The target is a bacterial DUF4258 domain-containing protein. The site is a surface of helices and loops with both acidic and nonpolar side chains, and the binder is a nanobody.

Target sequence: MRHKWLPATLAGIRELAAQRKVRFTPKALQALAALDLGLDQEDACGVLLDLAPGDLVKRRVSRKTGEWMYVFEPTVAGTVIYVKMVLRDDCVVISFHDEGGEGDESD

Starting nanobody: EVQLVESGGGQVETGGSLRLSCQASGSISDFSQLAWFRQRPGKEREFVATIFKALDMTTYGSSVKGRFTISRDNAKSTVYLQMNSLKPEDTAVYYCYAQRRKVISWGQGTQVTVSS

Modelled complex:
């Protein structure tokens, strides 16, 4: 199914990533480090810049804030990565882990 | 899917250097990721280095960071791995990896042997 909202959302993600307006929650930072891919928060901007429509899993409304949460599963260096984010004035990465990572079911 | 052929493997002494090449059958300029992996004796295939199309960002596995450098030459459709300060534990079959969207291509591998 094609999502009419997705092109604008991807453009927004890419714009924020290009400006380095991306931050990780403490949990997401720990998960990023555990991947052993040599990625820090700034390097993760490159992952977000490369997101494609086919990487989309879903979007959901957060019960806590009412904001849209976006879930993508890009392949990074041969590993499928679960990426969950919200878009504000910056891109807030809430999850960034492989399939074995905790938090797939959170929220 | 693209064909990838590695070359430049061989035997080298501890502390030495080696440069691997990966020739692609077509243009590499539009691949989102180009990478090297390796399989050490008795071990699973492991990540070595990636170069991303976005920002030409490079990343390295913790065991090779500071010693290995990934690069590319789009004009020659070639990806390189410069390996310096080689150690016996770097002995492995090295594989080239290319990704366009969800399509992943692997090379057949080239053997690197580091003698003590």
């Amino acid at each position: 199914m094609r999502h009419k909202w997705l092109p604008a959302t991807l453009a927004g993600i890419r714009e924020l990533a290009a400006q380095r307006k991306v931050r990780f929650t403490p949990k997401a930072l720990q998960a990023l480090a555990a991947l052993d891919l040599g990625l820090d928060q700034e390097d993760a901007c490159g992952v977000l810049l490369d997101l494609a429509p086919g990487d989309l899993v879903k979007r959901r409304v957060s019960r806590k804030t009412g904001e849209w949460m976006y879930v993508f599963e890009p392949t990074v260096a041969g590993t499928v990565i679960y990426v969950k984010m919200v878009l504000r004035d910056d891109c807030v990465v809430i999850s960034f882990h492989d399939e074995g990572g905790e938090g797939d079911e959170s929220d | 899917e693209v064909q990838l052929v590695e070359s430049g493997g061989g035997q080298v002494e501890t502390g030495g250097s080696l440069r691997l090449s990966c020739q692609a059958s077509g243009s590499i300029s539009d691949f989102s990721q180009l990478a090297w992996f390796r399989q050490r004796p008795g071990k699973e295939r492991e990540f070595v280095a990636t170069i991303f199309k976005a920002l030409d960002m490079t990343t390295y596995g913790s065991s090779v960071k500071g010693r290995f450098t990934i690069s590319r030459d789009n004009a020659k459709s070639t990806v390189y791995l410069q390996m310096n300060s080689l150690k016996p534990e770097d002995t492995a079959v090295y594989y080239c990896y290319a990704q366009r969207r969800k399509v992943i291509s692997w090379g057949q591998g080239t053997q690197v042997t580091v003698s003590s």

Every structure here is predicted, and every binding outcome is computed from those models rather than measured. Numbering runs sequentially along each chain, without an antibody scheme.

At the start, the nanobody surrounds the target's Thr75–Gly78 loop with Gln33 from CDR1, framework residues Phe37 and Phe47, and Tyr97 and Gln99 from CDR3. CDR2 lies along the target from Leu37 to Leu49. Each mutant is made from the best design so far, the parent, and all swaps are in the nanobody.

## Phe52Leu

Phe52 in CDR2 rests against the target's Leu39 and Val76. Swapping it for leucine is predicted to impair binding severely. No reliable complex emerges, so this parent may depend on the ring's reach to that nonpolar patch.

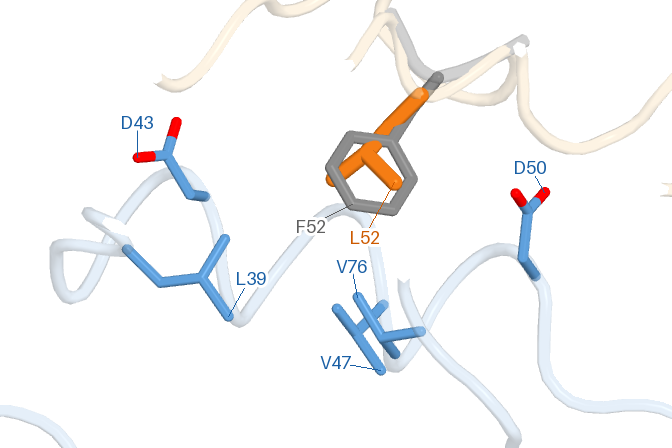
Phe52Leu is shown near target Leu39 and Val76, with the old side chain gray, the new one orange and target residues blue. Here and below, any dashes link polar atoms that lie close in one sampled model; a bond that most other predictions lack is treated as absent in the text.

## Ile104Val

Ile104 in CDR3 only grazes target Thr75. With valine there, predicted affinity decreases sharply, and the nanobody cannot be placed with confidence. So marginal a contact does not explain the loss.

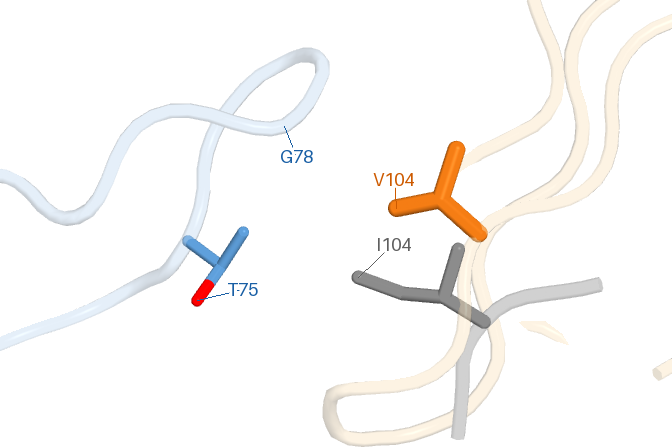
Ile104Val is shown with target Thr75 and Gly78.

## Thr50Ser and Ile104Val

The same valine swap beside Thr75 now comes with serine in place of CDR2's Thr50, which brushes target Ala77. This mutant is a far poorer predicted binder, with no dependable binding mode. Ile104Val does that alone, so we learn little about serine.

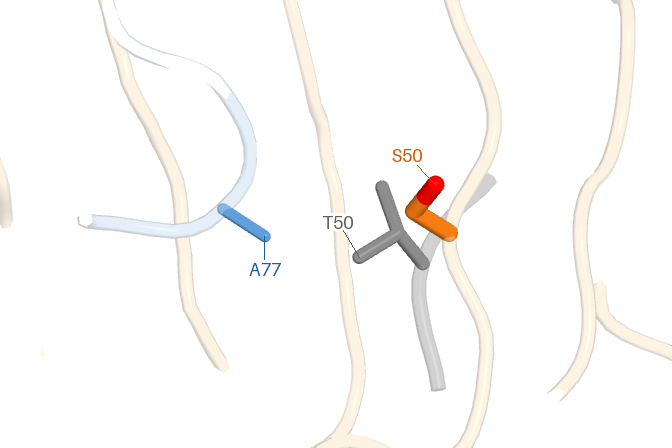
Thr50Ser appears beside target Ala77.

## Tyr97Asp and Ile104Pro

Tyr97 lies against target Ala77 and Gly78 and hydrogen-bonds to the Gly78 backbone, while Ile104 skims Thr75. The predicted effect of replacing both is strongly negative, and the docking becomes uncertain. Aspartate puts a charge where a ring was packed and proline may distort CDR3; either could be responsible.

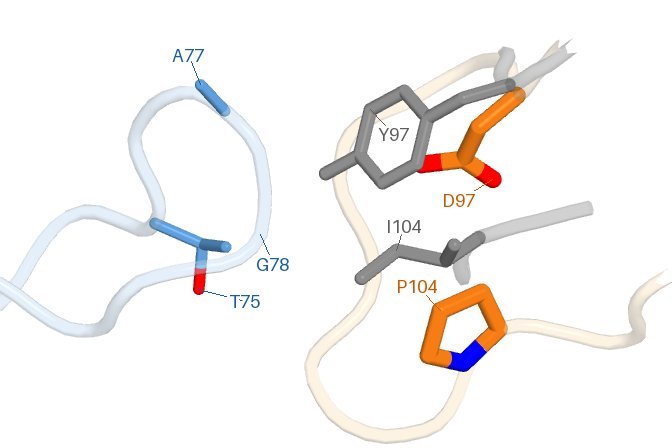
Tyr97Asp and Ile104Pro are laid onto the parent's pose beside target Thr75, Ala77 and Gly78.

## Met57Arg

Met57 in CDR2 leans on target Asp43. With arginine in its place, predicted affinity increases greatly, and this mutant becomes the parent.

Arg57 forms salt bridges with Asp40 and Asp43 and lies along Glu42 and Asp43. A long, positive side chain probably suits this acidic cluster much better than neutral methionine. The nanobody's Leu55 also picks up target Arg20, Cys45 and Gly46, although Tyr97 loses its hydrogen bond to Gly78.

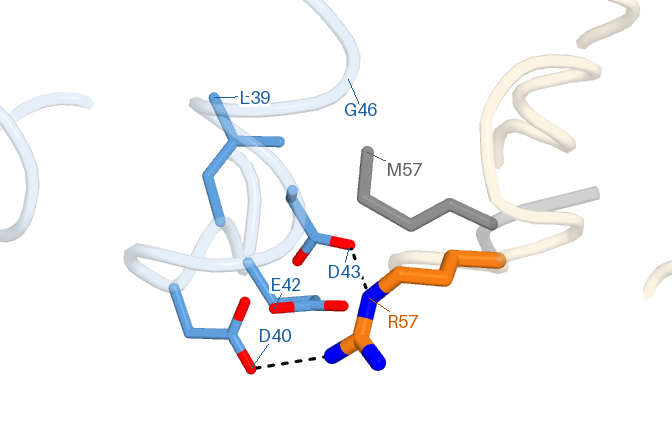
Met57Arg is shown with target Asp40, Glu42 and Asp43.

## Leu55Glu and Tyr97Phe

Leu55 in CDR2 now sits among target Arg20, Glu42, Cys45, Gly46 and Leu49, and Tyr97 touches Gly78. Together, the swaps are predicted to impair binding badly, leaving no trustworthy pose. I suspect glutamate fits poorly on a partly nonpolar patch beside Glu42, but removal of the tyrosine hydroxyl could also matter.

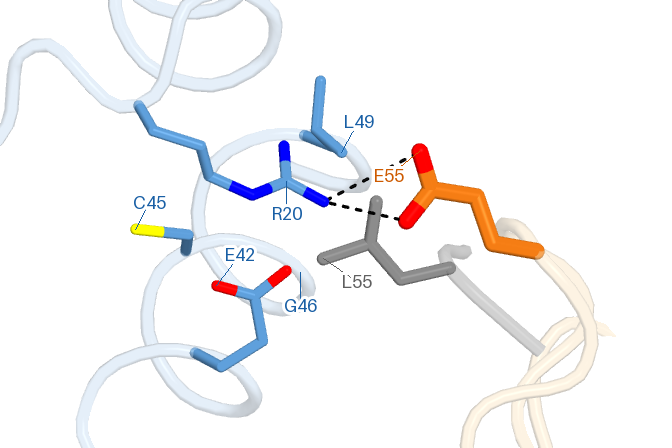
Leu55Glu appears among target Arg20, Glu42, Cys45 and Leu49.

## Thr50Pro and Leu55Met

Methionine replaces Leu55 on that same patch, and proline replaces Thr50 at the edge of target Ala77. The result is a much poorer predicted binder that finds no convincing placement. Proline removes a backbone hydrogen-bond donor and may disturb the strand leading into CDR2, though the swaps cannot be separated.

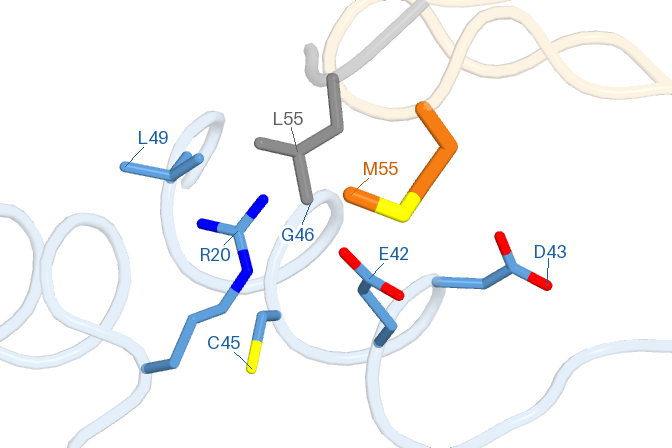
Leu55Met is shown near target Cys45, Gly46 and Leu49.

## Ser32Asn and Thr50Ile

Ser32 in CDR1 scarcely reaches target Asp50, just as Thr50 scarcely reaches Ala77. The predicted effect of this pair is positive, and both swaps join Arg57 in the parent.

Asn32 meets Asp50 and hydrogen-bonds to it, while Ile50 settles against Ala77. Arg57 adds a salt bridge to Glu42, and Tyr97 regains its Ala77 contact and its bond to the Gly78 backbone. Slightly larger side chains seem to fill gaps, but neither swap can take the credit alone.

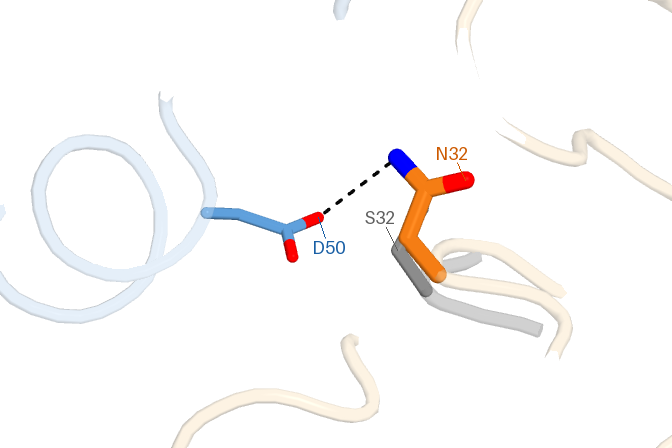
Ser32Asn appears beside target Asp50.

## Asn32Leu and Arg57Lys

Asn32 hydrogen-bonds to target Asp50, and Arg57 pairs with Asp40, Glu42 and Asp43. When they become leucine and lysine, predicted affinity decreases steeply.

Leu32 still touches Asp50 but has no hydrogen bond to it. Lys57 makes only a glancing contact with Asp43, and Leu55 loses Cys45 and Gly46. Positive charge alone apparently does not reproduce the salt bridges of arginine's broad guanidinium group, though both swaps may contribute to the loss.

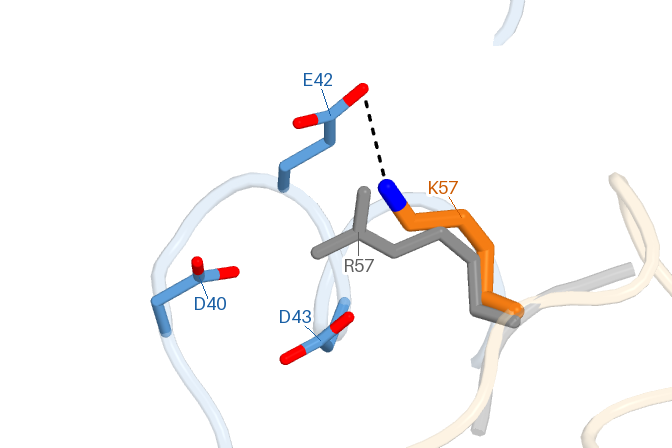
Arg57Lys is shown with target Asp40, Glu42 and Asp43.

## Asn32Arg and Arg57Tyr

The same residues, facing target Asp50 and the acidic cluster, now become arginine and tyrosine. The predicted effect is strongly negative.

The nanobody shifts on the target. Arg32 forms salt bridges with Asp50 and Asp55, while Tyr57 touches Arg20, Asp43 and Gly46 and bonds to the Glu42 backbone. Phe52 moves off target Leu39 onto Gly46, Val47 and Asp50. These new contacts probably cannot make up for the salt bridges of Arg57.

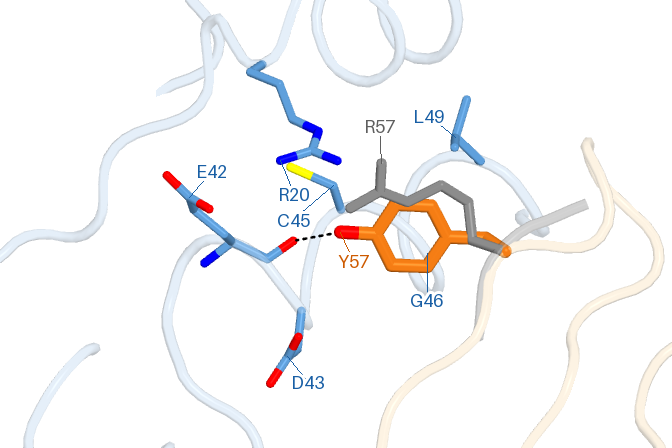
Arg57Tyr is shown near target Arg20, Glu42 and Asp43, with the parent laid onto the new pose.

## Asn32Arg

Here only Asn32, the partner of target Asp50, changes. This mutant is a poorer predicted binder than the parent.

Arg32 again pairs with Asp50 and Asp55 and bonds to the Asp50 backbone, but Leu55 loses Arg20 and Cys45. Accommodating the long side chain may loosen CDR2's packing. The loss is smaller than in the double mutant, suggesting that Arg57Tyr carries its own cost.

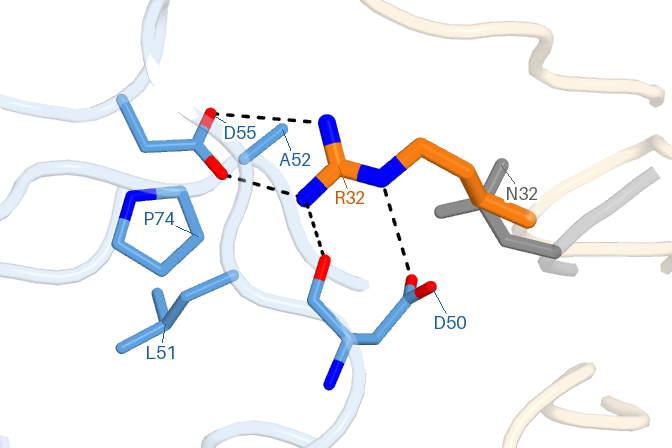
Asn32Arg appears with target Asp50 and Asp55.

## Asn32His and Gln33Met

Next to the Asn32 contact with target Asp50, Gln33 hydrogen-bonds to the backbone of Thr75 and Ala77 and rests on Val76. Replacing both is predicted to impair binding heavily, and no well-defined complex remains. Methionine cannot reproduce the amide's hydrogen bonds, a plausible cause, although histidine may add to it.

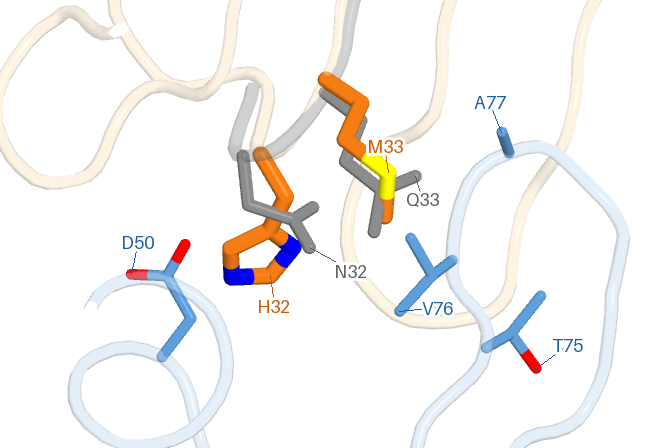
Gln33Met and Asn32His are shown with target Asp50, Thr75, Val76 and Ala77.

## Asn32Trp and Lys102Tyr

Lys102 in CDR3 forms a salt bridge with target Asp55 and bonds to the Glu73 backbone, while Asn32 holds Asp50. With aromatics at both positions, predicted affinity decreases greatly. The pose is too uncertain to read, but added bulk and the loss of polar partners for those aspartates are reasonable suspects.

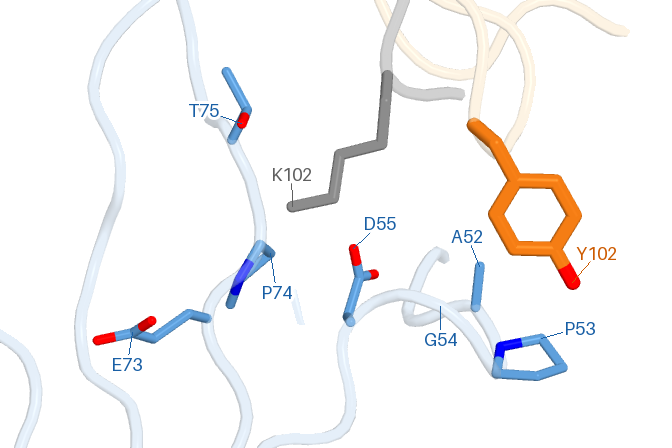
Lys102Tyr appears near target Gly54, Asp55 and Glu73.

## Gln33Trp

This single swap replaces the glutamine that grips the target's Thr75–Ala77 stretch. It gives a far poorer predicted binder, without a credible pose. The indole is probably too large and cannot both donate and accept hydrogen bonds as the amide does.

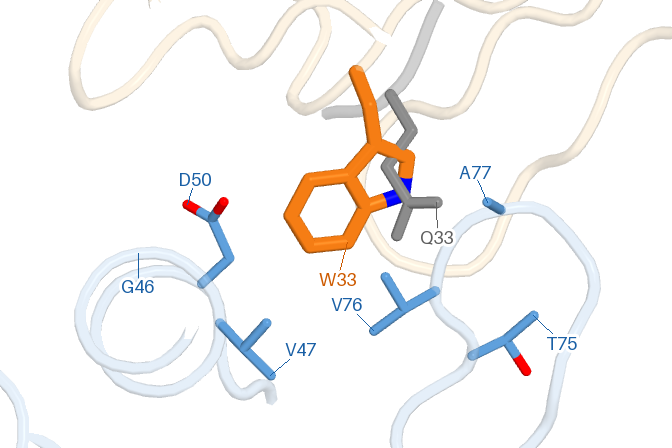
Gln33Trp is shown beside target Thr75, Val76 and Ala77.

## Phe52Leu and Leu55Val

Both CDR2 side chains shrink: Phe52, on target Leu39 and Val76, and Leu55, on Arg20, Cys45, Gly46 and Leu49. The pair is predicted to improve binding and is carried forward.

Leu52 now lies against Asp43, Val55 keeps Cys45 and Gly46, and Lys102 gains a bond to the target's Gly54 backbone. These contacts do not readily explain the gain. Phe52Leu alone is strongly unfavorable in the starting design, so its effect seems to depend on context, whether Val55 or the swaps already adopted.

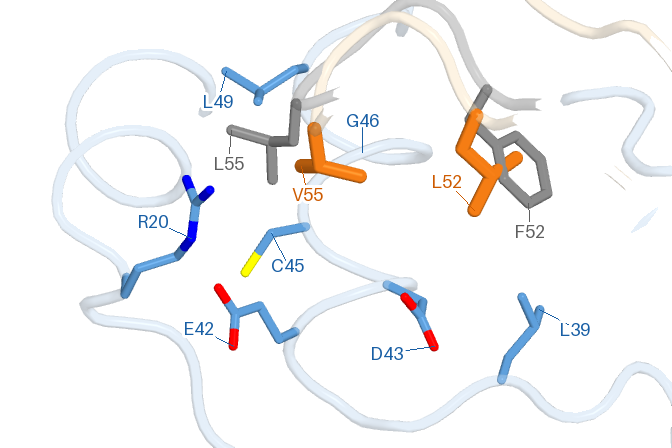
Leu55Val and Phe52Leu appear with target Leu39, Asp43, Cys45 and Gly46.

## Val55Met and Thr59Asp

Val55 touches target Cys45 and Gly46. Thr59, also in CDR2, bonds to the Leu37 backbone and contacts Gly38, Leu39 and Asp43. Swapping both has a large negative predicted effect.

Met55 extends to Arg20 and Leu49, but Ala54 of the nanobody loses Leu49, and Arg57 loses its Glu42 salt bridge. Asp59 gives up the backbone bond and brings a negative charge close to Asp43. Repulsion is a likely contributor, perhaps along with crowding by methionine.

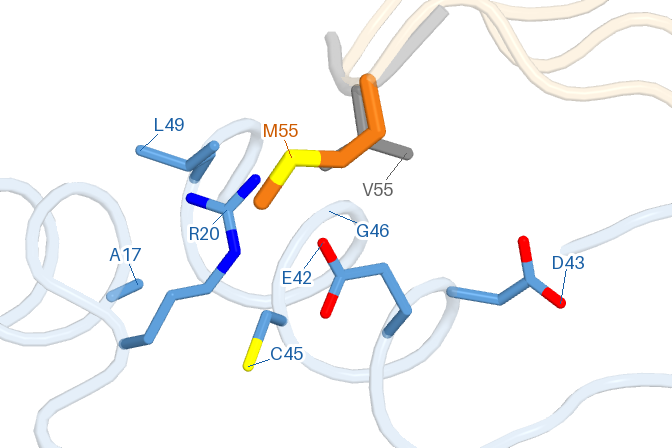
Val55Met is shown among target Arg20, Cys45, Gly46 and Leu49.

## The resulting design

The best design carries Ser32Asn, Thr50Ile, Phe52Leu, Leu55Val and Met57Arg. It is a far better predicted binder than the start, with a confidently modelled interface.

Final sequence: EVQLVESGGGQVETGGSLRLSCQASGSISDFNQLAWFRQRPGKEREFVAIILKAVDRTTYGSSVKGRFTISRDNAKSTVYLQMNSLKPEDTAVYYCYAQRRKVISWGQGTQVTVSS

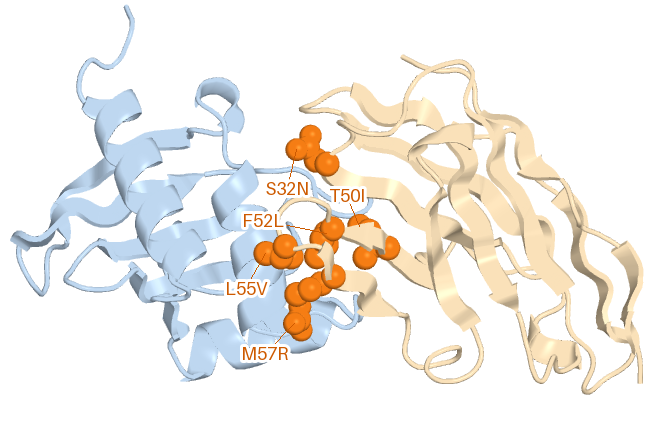
The whole final complex is shown with the target pale blue, the nanobody pale orange and side chains that differ from the start as orange spheres.

## What this target wants

The predictions most clearly favor arginine at nanobody position 57, spanning target Asp40, Glu42 and Asp43. They also favor keeping Gln33, Tyr97 and Gln99 hydrogen-bonded to the backbone of the target's Thr75–Gly78 loop, with nonpolar Phe37, Phe47 and Ile50 around its Ala77. Gln99 and the framework pair are never varied, so their roles rest on contacts alone.

Around this core, the preferred design has a modest polar residue, Asn32, against target Asp50, positive Lys102 against Asp55, and neutral Thr59 bonding to the Leu37 backbone. Aliphatic Leu52 and Val55 are favored as a pair in this background.

The models argue against replacing Arg57 or Gln33, placing bulky residues at 32, or shortening Ile104. Acidic residues at 55, 59 or 97 and prolines at 50 or 104 also look unfavorable, though each appears only alongside another swap.